The target is a CBS domain-containing protein from Oxalobacteraceae. The site of interest takes in a short helix, neighbouring strands and the loops around them, and the binder is an 88-residue minibinder that faces it with four strands.

Target sequence: MDKPISTLMSPDVTTVRADDTIEAVGATLRSSGLTFVPVVDAPGDTVLGIISAEDIVRFEGAKRDPASVRAWEICSYKPVEVTADASACDVARLMVERQVHHVVVMDEDSLVGVVSSLDYVKEFIK

Starting binder: RSVAAEILDILRGNRPVLEGFERSIEIVRTGNIVSGAIKFKSESGNDLRIYFKADEEEGTIEINVIPKLSDDTIDALEELIEEVRSLQ

A model of the two together, with the target as the first chain:
């Protein structure tokens, strides 16, 4: 696994926008089968943060109206970010160290991909 | 006029008219969390977005600025947000 993370990443990234309602975010997660989604904002679809399926479950338990709450209100603002040329082995170590199941892959300020633990499993079974 | 100085004026209740700028400030309180979105848009279409969450019980704050600014500017904005929290 000593290769650039760009070879493992998912480059066609499903995102949601900062002003999307939690209702729309939840629908996106369910329809895509994703466990998390980056939240982007203008200009240039810059990453604000992420929302996980766990965040949606927590939100639903709080009995707030999902049509009236926006993604920027609940997203985590500090996702783990890596560059596309980062070593996949180093990124895996970082994920363990930070206890996260996903990272966003950046080229300067641009979101260029995402990586999950599943991407490593897929690579392992090739 | 720095963008940071304009933000300070707005947050402290000094809200000067900024000709040629569109802006919005939205602050939402949910329990102990105070969340805010500060958006500036010039007539030329330059956007600046500042998002923050302050946990009043834990005494912590998260902030993200779009597009990214220098570390010094981000530190100044974090200090400002702590100041706003103390005015509650």
């Amino acid at each position: 696994m000593d290769k650039p993370i760009s070879t493992l990443m998912s480059p066609d990234v499903t995102t949601v926008r900062a002003d999307d309602t939690i209702e729309a975010v939840g629908a996106t997660l369910r329809s895509s089968g994703l466990t998390f989604v980056p939240v982007v904002d203008a200009p240039g679809d810059t990453v604000l943060g992420i929302i996980s399926a766990e965040d949606i479950v927590r939100f639903e338990g709080a009995k707030r109206d999902p049509a009236s709450v926006r993604a920027w209100e609940i997203c985590s603002y500090k996702p783990v970010e890596v560059t596309a040329d980062a070593s996949a082995c180093d990124v895996a170590r970082l994920m363990v160290e930070r206890q996260v199941h996903h990272v966003v892959v950046m080229d300067e300020d641009s979101l260029v991909g995402v990586v999950s633990s599943l991407d490593y499993v897929k690579e392992f079974i090739k | 006029r720095s963008v940071a100085a304009e933000i300070l004026d707005i947050l402290r209740g000094n809200r000067p008219v900024l000709e040629g700028f569109e802006r919005s400030i939205e602050i939402v309180r949910t329990g102990n969390i105070v969340s805010g979105a500060i958006k500036f848009k010039s007539e030329s279409g330059n956007d600046l977005r500042i998002y923050f969450k302050a946990d009043e019980e834990e005494g912590t704050i998260e902030i993200n600025v779009i597009p990214k600014l220098s570390d010094d500017t981000i530190d100044a904005l974090e200090e400002l947000i702590e100041e706003v929290r103390s005015l509650q």

All structures and binding effects here are computed, and none has been measured. Mutations are always in the binder, and each mutant is built on and compared with the best design so far.

At the start, the binder's Tyr51 lies against the target's Asp41, Leu48, Trp72 and Tyr77. Around it, binder Glu26, Lys39 and Arg49 form salt bridges with target Arg70, Asp19 and Asp41, respectively.

## Mutant 1

Given V28E, K39L and I63V, the mutant is expected to bind less well than the starting design. No reliable pose emerges. Leucine cannot keep Lys39's salt bridge to the target's Asp19, and Glu28 would bring negative charge near the target's Glu73. Either could contribute. The original stays.

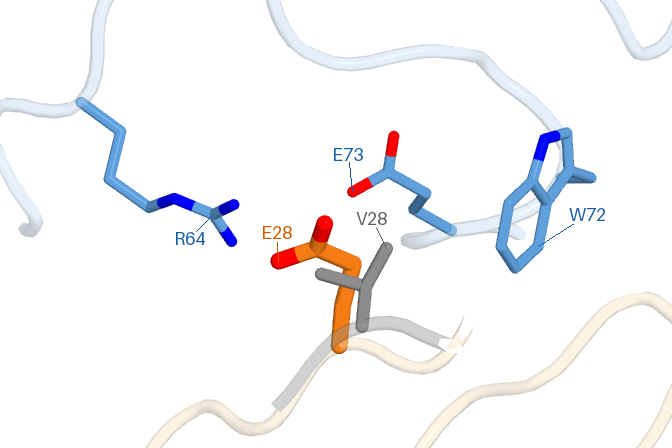
V28E near target Arg64, Trp72 and Glu73, with the old side chain gray, the new one orange and target residues blue. The close-ups each come from a single predicted structure, whose polar contacts are dashed; only those that persist from model to model count as bonds in the text.

## Mutant 2

T30Y, G36V and A37L together seem not to matter for predicted binding. Tyr30 trades a hydrogen bond to the target's Arg64 for contact with its Ala62, while still touching Arg64. Leu37 meets the target's Trp72 as alanine did, and Val36 only grazes it. The binder's Lys39 loses its salt bridge, so gains and losses may cancel. Nothing is kept.

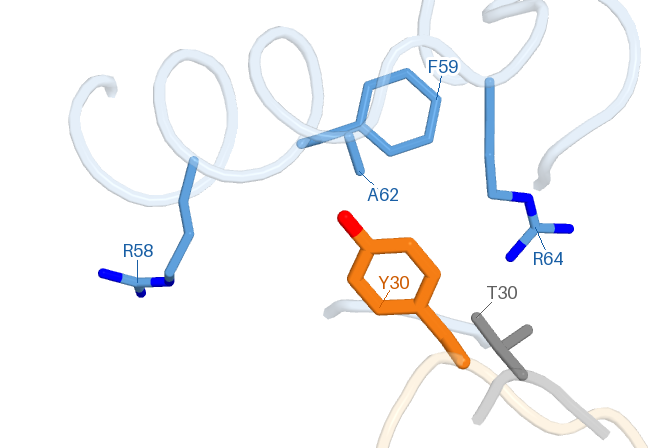
T30Y beside target Arg58, Phe59, Ala62 and Arg64.

## Mutant 3

For I63M, the computed call is neutral. Isoleucine only brushes the target's Tyr77, and methionine only brushes Tyr77 and Lys78, so this side chain probably contributes little. Ile63 stays.

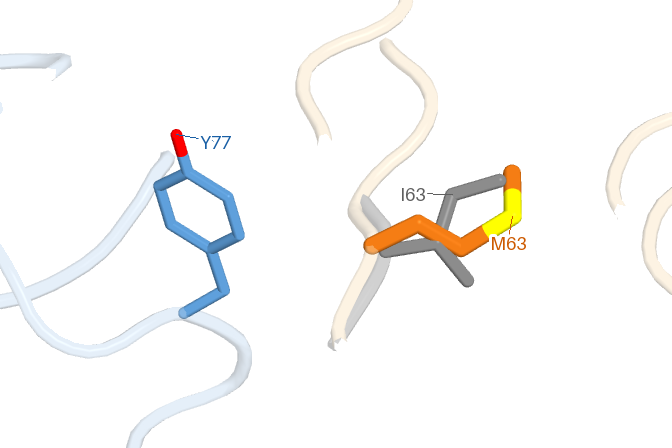
I63M near target Tyr77.

## Mutant 4

With N64V, predicted binding goes up. Asparagine hydrogen-bonded to the backbone of the target's Leu48. Valine gives that up, but keeps contact with target Leu48 and Tyr77 and adds Lys78, which also gains a hydrogen bond with the backbone of binder Ile63. A compact, β-branched side chain plausibly suits both the strand and this greasy patch. This is now the best design so far.

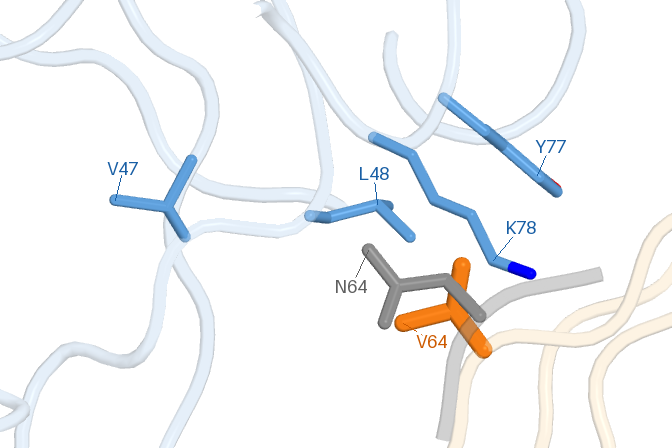
N64V with target Val47, Leu48, Tyr77 and Lys78.

## Mutant 5

Given D47L, the mutant is expected to equal the best design so far. Aspartate hardly reaches the target's Pro43 here, and leucine finds no lasting contact. The extra hydrophobic surface apparently goes unused, and Asp47 stays.

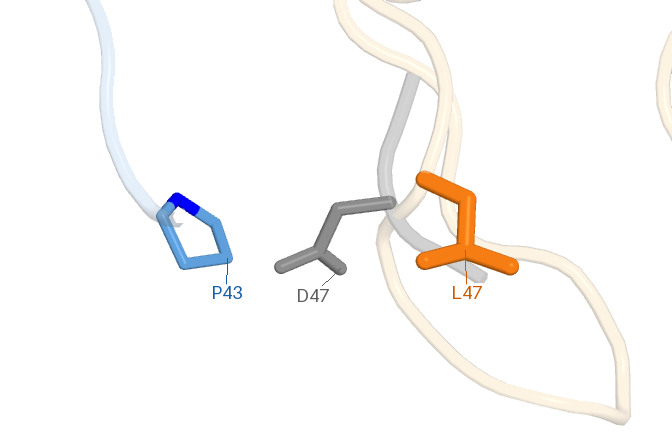
D47L near target Pro43.

## Mutant 6

T30E, K53M and V64Y seem to hurt predicted binding badly. The complex cannot be modelled with confidence. Methionine cannot replace Lys53's hydrogen bonds to the backbone of target Glu73 and Cys75, tyrosine may crowd the spot valine filled, and Thr30's bond to target Arg64 is also at stake. The set is dropped.

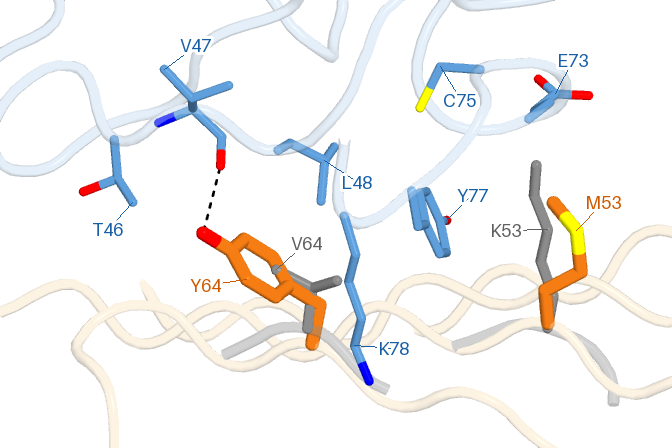
K53M and V64Y among target Leu48, Glu73, Cys75, Tyr77 and Lys78.

## Mutant 7

For E62Q, V64P and I66V, the computed call is strongly unfavorable. Gln62 largely leaves the target's Tyr77, Pro64 loses its Lys78, and Val66 loses its Thr46. The backbone bond from binder Ile63 disappears too. Proline lacks a backbone NH and may distort the strand, though it isn't tested alone. None is retained.

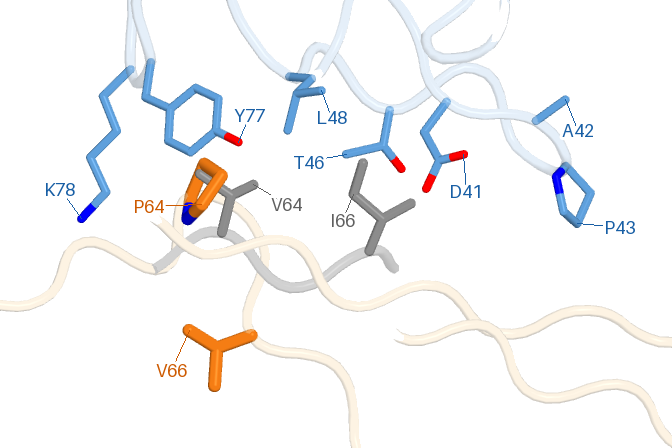
V64P and I66V near target Thr46, Leu48, Tyr77 and Lys78.

## Mutant 8

With S35I, F52Y and I66V, predicted binding goes down sharply. There is no trustworthy pose to inspect. Ser35 and Phe52 had little contact with the target, and shortening Ile66 may withdraw it from the target's Thr46, but that hardly explains so large a drop. The mutant is discarded.

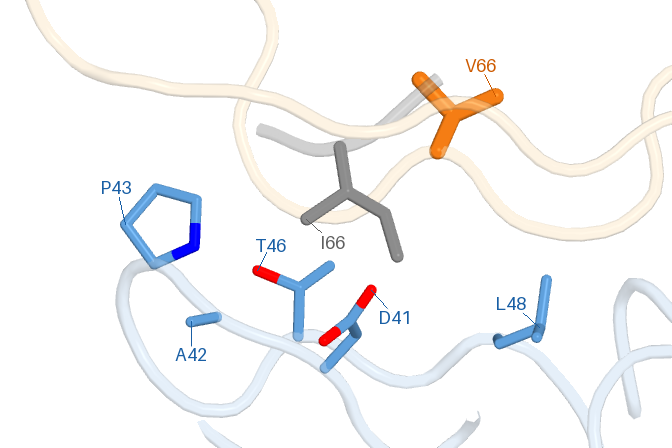
I66V, laid onto the earlier design's pose, near target Asp41, Pro43, Thr46 and Leu48.

## Mutant 9

Given A37I, K53W and I66H, the mutant is expected to fall far short of the best design so far. Ile37 still meets the target's Trp72, Trp53 spreads over its Leu48, Cys75 and Tyr77, and His66 hydrogen-bonds to its Thr46. However, binder Tyr51 loses target Tyr77, the Lys39 and Ile63 bonds vanish, and binder Glu26 sits close to the like-charged target Glu73. The added bulk may displace better contacts. Nothing carries forward.

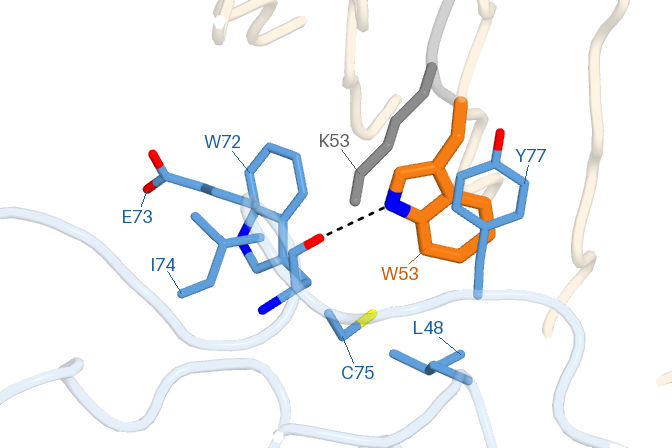
K53W with target Leu48, Trp72, Cys75 and Tyr77.

## Mutant 10

R49E, Y51R and K68Y seem to do serious harm to predicted binding. No dependable pose is found. Glu49 would put a negative charge where arginine paired with the target's Asp41, and Arg51 removes the central aromatic ring. Lys68 was only peripheral. All are dropped.

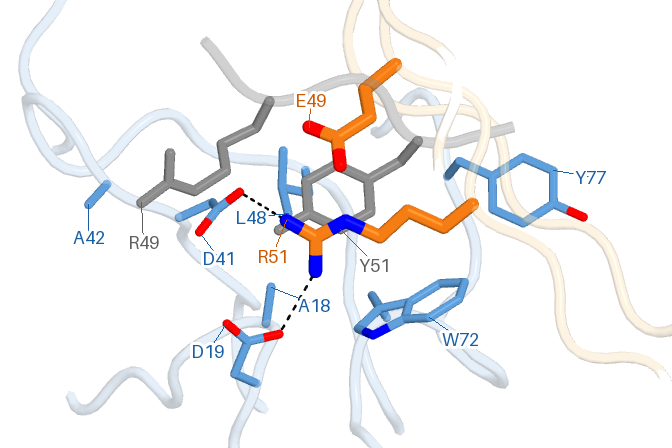
Y51R and R49E near target Asp41, Leu48, Trp72 and Tyr77.

## Mutant 11

For S35I, Y51F and F52M, the computed call is very unfavorable. Phe51 keeps most of tyrosine's contacts but, lacking the hydroxyl, loses the hydrogen bond to the target's Asp41. Ile35 gains the target's Trp72, Met52 makes no steady contact, and binder Lys39 loses its salt bridge. The hydroxyl may matter, although the other mutations cloud the picture. The set is not kept.

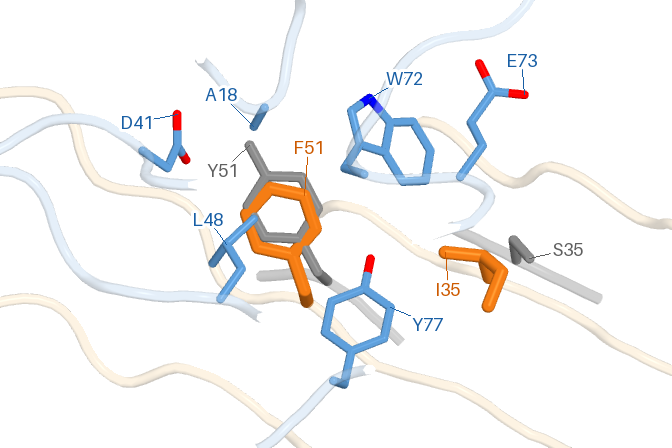
Y51F and S35I with target Asp41, Leu48, Trp72, Glu73 and Tyr77.

## Mutant 12

With Y51M, K53W and I63E, predicted binding drops steeply. The binder cannot be placed reliably. Met51 offers neither ring nor hydroxyl, and Trp53 replaces a flexible, charged donor to the target's backbone with a bulky ring. Either is a plausible cause, and Glu63 can't be excluded. The best design so far stands.

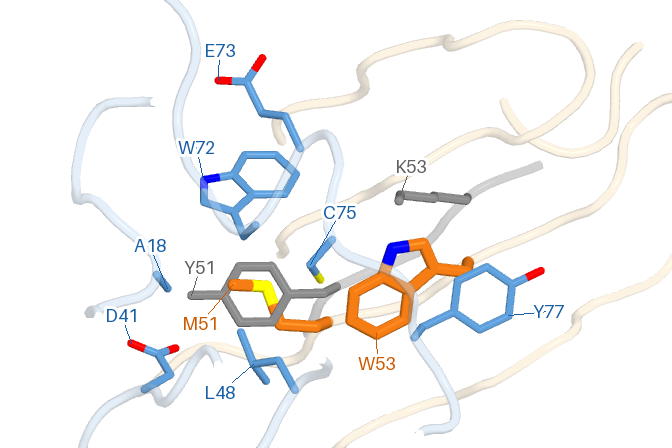
Y51M and K53W near target Asp41, Leu48, Trp72, Cys75 and Tyr77.

## Mutant 13

Given K39H, R49H and I66L, the mutant is expected to match the best design so far. His49 swaps the salt bridge with the target's Asp41 for a hydrogen bond and reaches its Ala42 and Pro43. Leu66 adds target Asp41 and Leu48 to its Thr46 contact. His39 loses the salt bridge to target Asp19, perhaps offsetting those gains. The set isn't adopted.

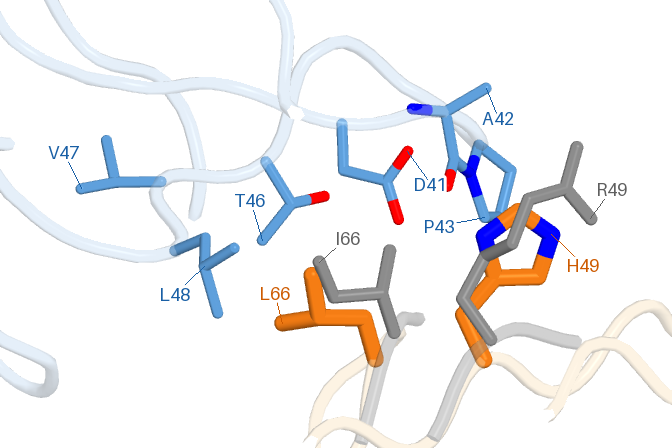
I66L and R49H with target Asp41, Ala42, Pro43, Thr46 and Leu48.

## Mutant 14

R49H, I66L and P67Y seem to help predicted binding a great deal. His49 hydrogen-bonds to the target's Asp41 and touches its Pro43, while Leu66 leaves target Thr46 for Asp41, Pro43 and Leu48. Tyr67 only skims Pro43, but binder Asp47 and Lys68 now rest against it, and binder Gln88 bonds to target Lys78.

Compared with mutant 13, this one keeps Lys39 and replaces Pro67. The retained salt bridge, a freer strand end or both could explain the difference. It becomes the best design so far.

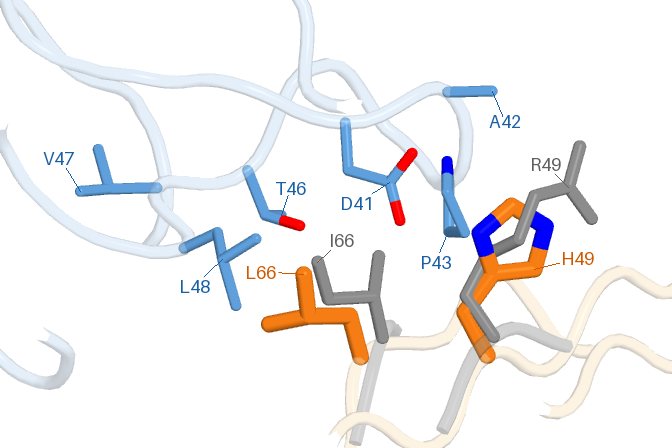
I66L and R49H beside target Asp41, Pro43, Thr46 and Leu48.

## Mutant 15

For K39R, K53R and E62V, the computed call is favorable. Arg39 preserves the salt bridge to the target's Asp19. Arg53 extends lysine's backbone bonding from target Cys75 to Trp72 and Glu73, and also hydrogen-bonds to Tyr77. Its guanidinium plausibly suits the carbonyls at this helix end. Val62 touches target Lys78 as well as Tyr77. The credit can't be divided, and all three join the best design so far.

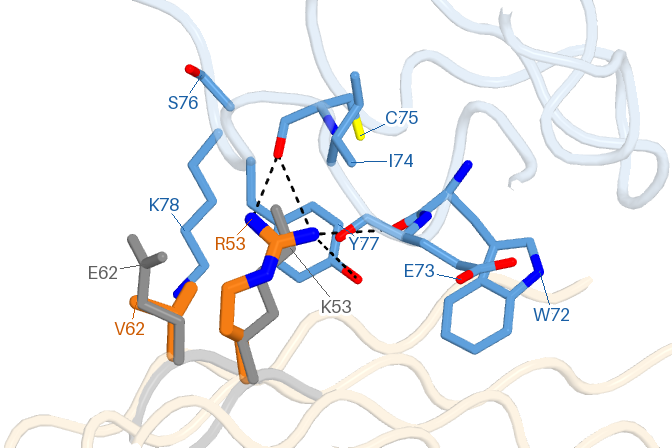
K53R and E62V with target Trp72, Glu73, Cys75, Tyr77 and Lys78.

## Mutant 16

With E26S, Y51H and F52A, predicted binding falls a long way. Ser26 loses the salt bridge to the target's Arg70. His51 still hydrogen-bonds to target Asp41 but no longer lies against it, and binder His49 slips off target Asp41 and Pro43. Ala52 remains marginal to the interface, though losing phenylalanine might weaken the binder's fold. None is kept.

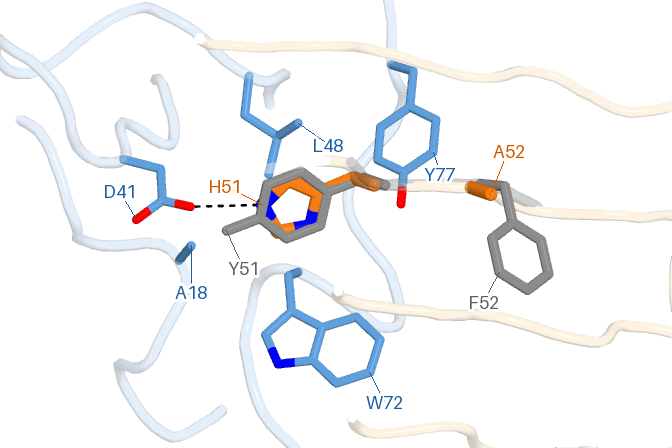
Y51H and F52A near target Asp41, Leu48, Trp72 and Tyr77.

## Mutant 17

Given S35P, A37G and R53K, the mutant is expected to bind far less well than the best design so far. No convincing pose results. Lysine may give up some of arginine's hydrogen bonds, but earlier designs accommodated it. That casts suspicion on proline and glycine, both poor strand formers, with Gly37 also removing the methyl that touched the target's Trp72. The set is dropped.

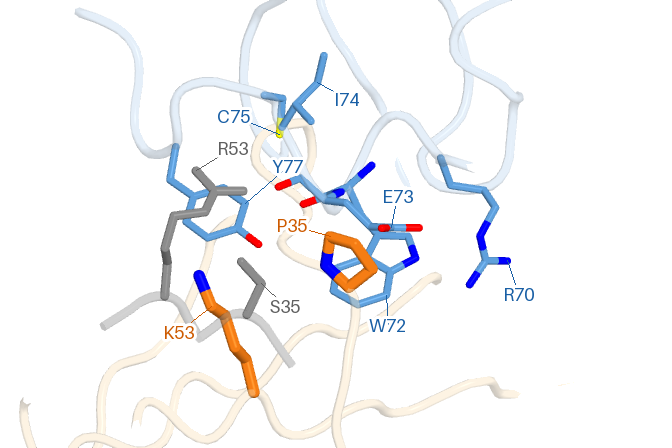
R53K and S35P, laid onto the earlier design's pose, near target Trp72, Glu73, Cys75 and Tyr77.

## The overall best design

Mutant 15 is the overall best, carrying K39R, R49H, K53R, E62V, N64V, I66L and P67Y. It is predicted to bind far better than the start, with a confidently modelled interface.

Final binder: RSVAAEILDILRGNRPVLEGFERSIEIVRTGNIVSGAIRFKSESGNDLHIYFRADEEEGTIVIVVLYKLSDDTIDALEELIEEVRSLQ

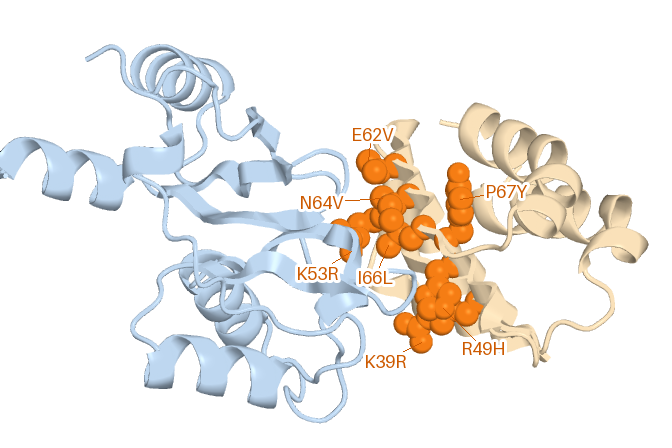
The final complex, with the target pale blue, the binder pale orange and side chains that differ from the start as orange spheres.

## What this target wants

The predictions favor a hydrophobic centre over the target's Leu48, Trp72 and Tyr77. Keep binder Tyr51, whose ring covers that patch while its hydroxyl bonds to target Asp41. Every mutant replacing it is predicted to be far worse, though each has other mutations too. Flank it with aliphatic side chains: Val62, Leu66 and Val64, the only gain isolated to one mutation.

Around the rim, the predictions favor matched polar partners on the binder: a positive charge at 39 for target Asp19, glutamate at 26 for target Arg70, a hydrogen-bond donor such as His49 for target Asp41, and Arg53 for the backbone at the target's helix end.

They offer no reward for the hydrophobic swaps tried at binder positions 47 and 63. With the caution that these came in combinations, they argue against new prolines or glycines in the strands, bulky aromatics at 53 or 64, shortening 66 to valine, and negative charge facing the target's Asp41 or Glu73.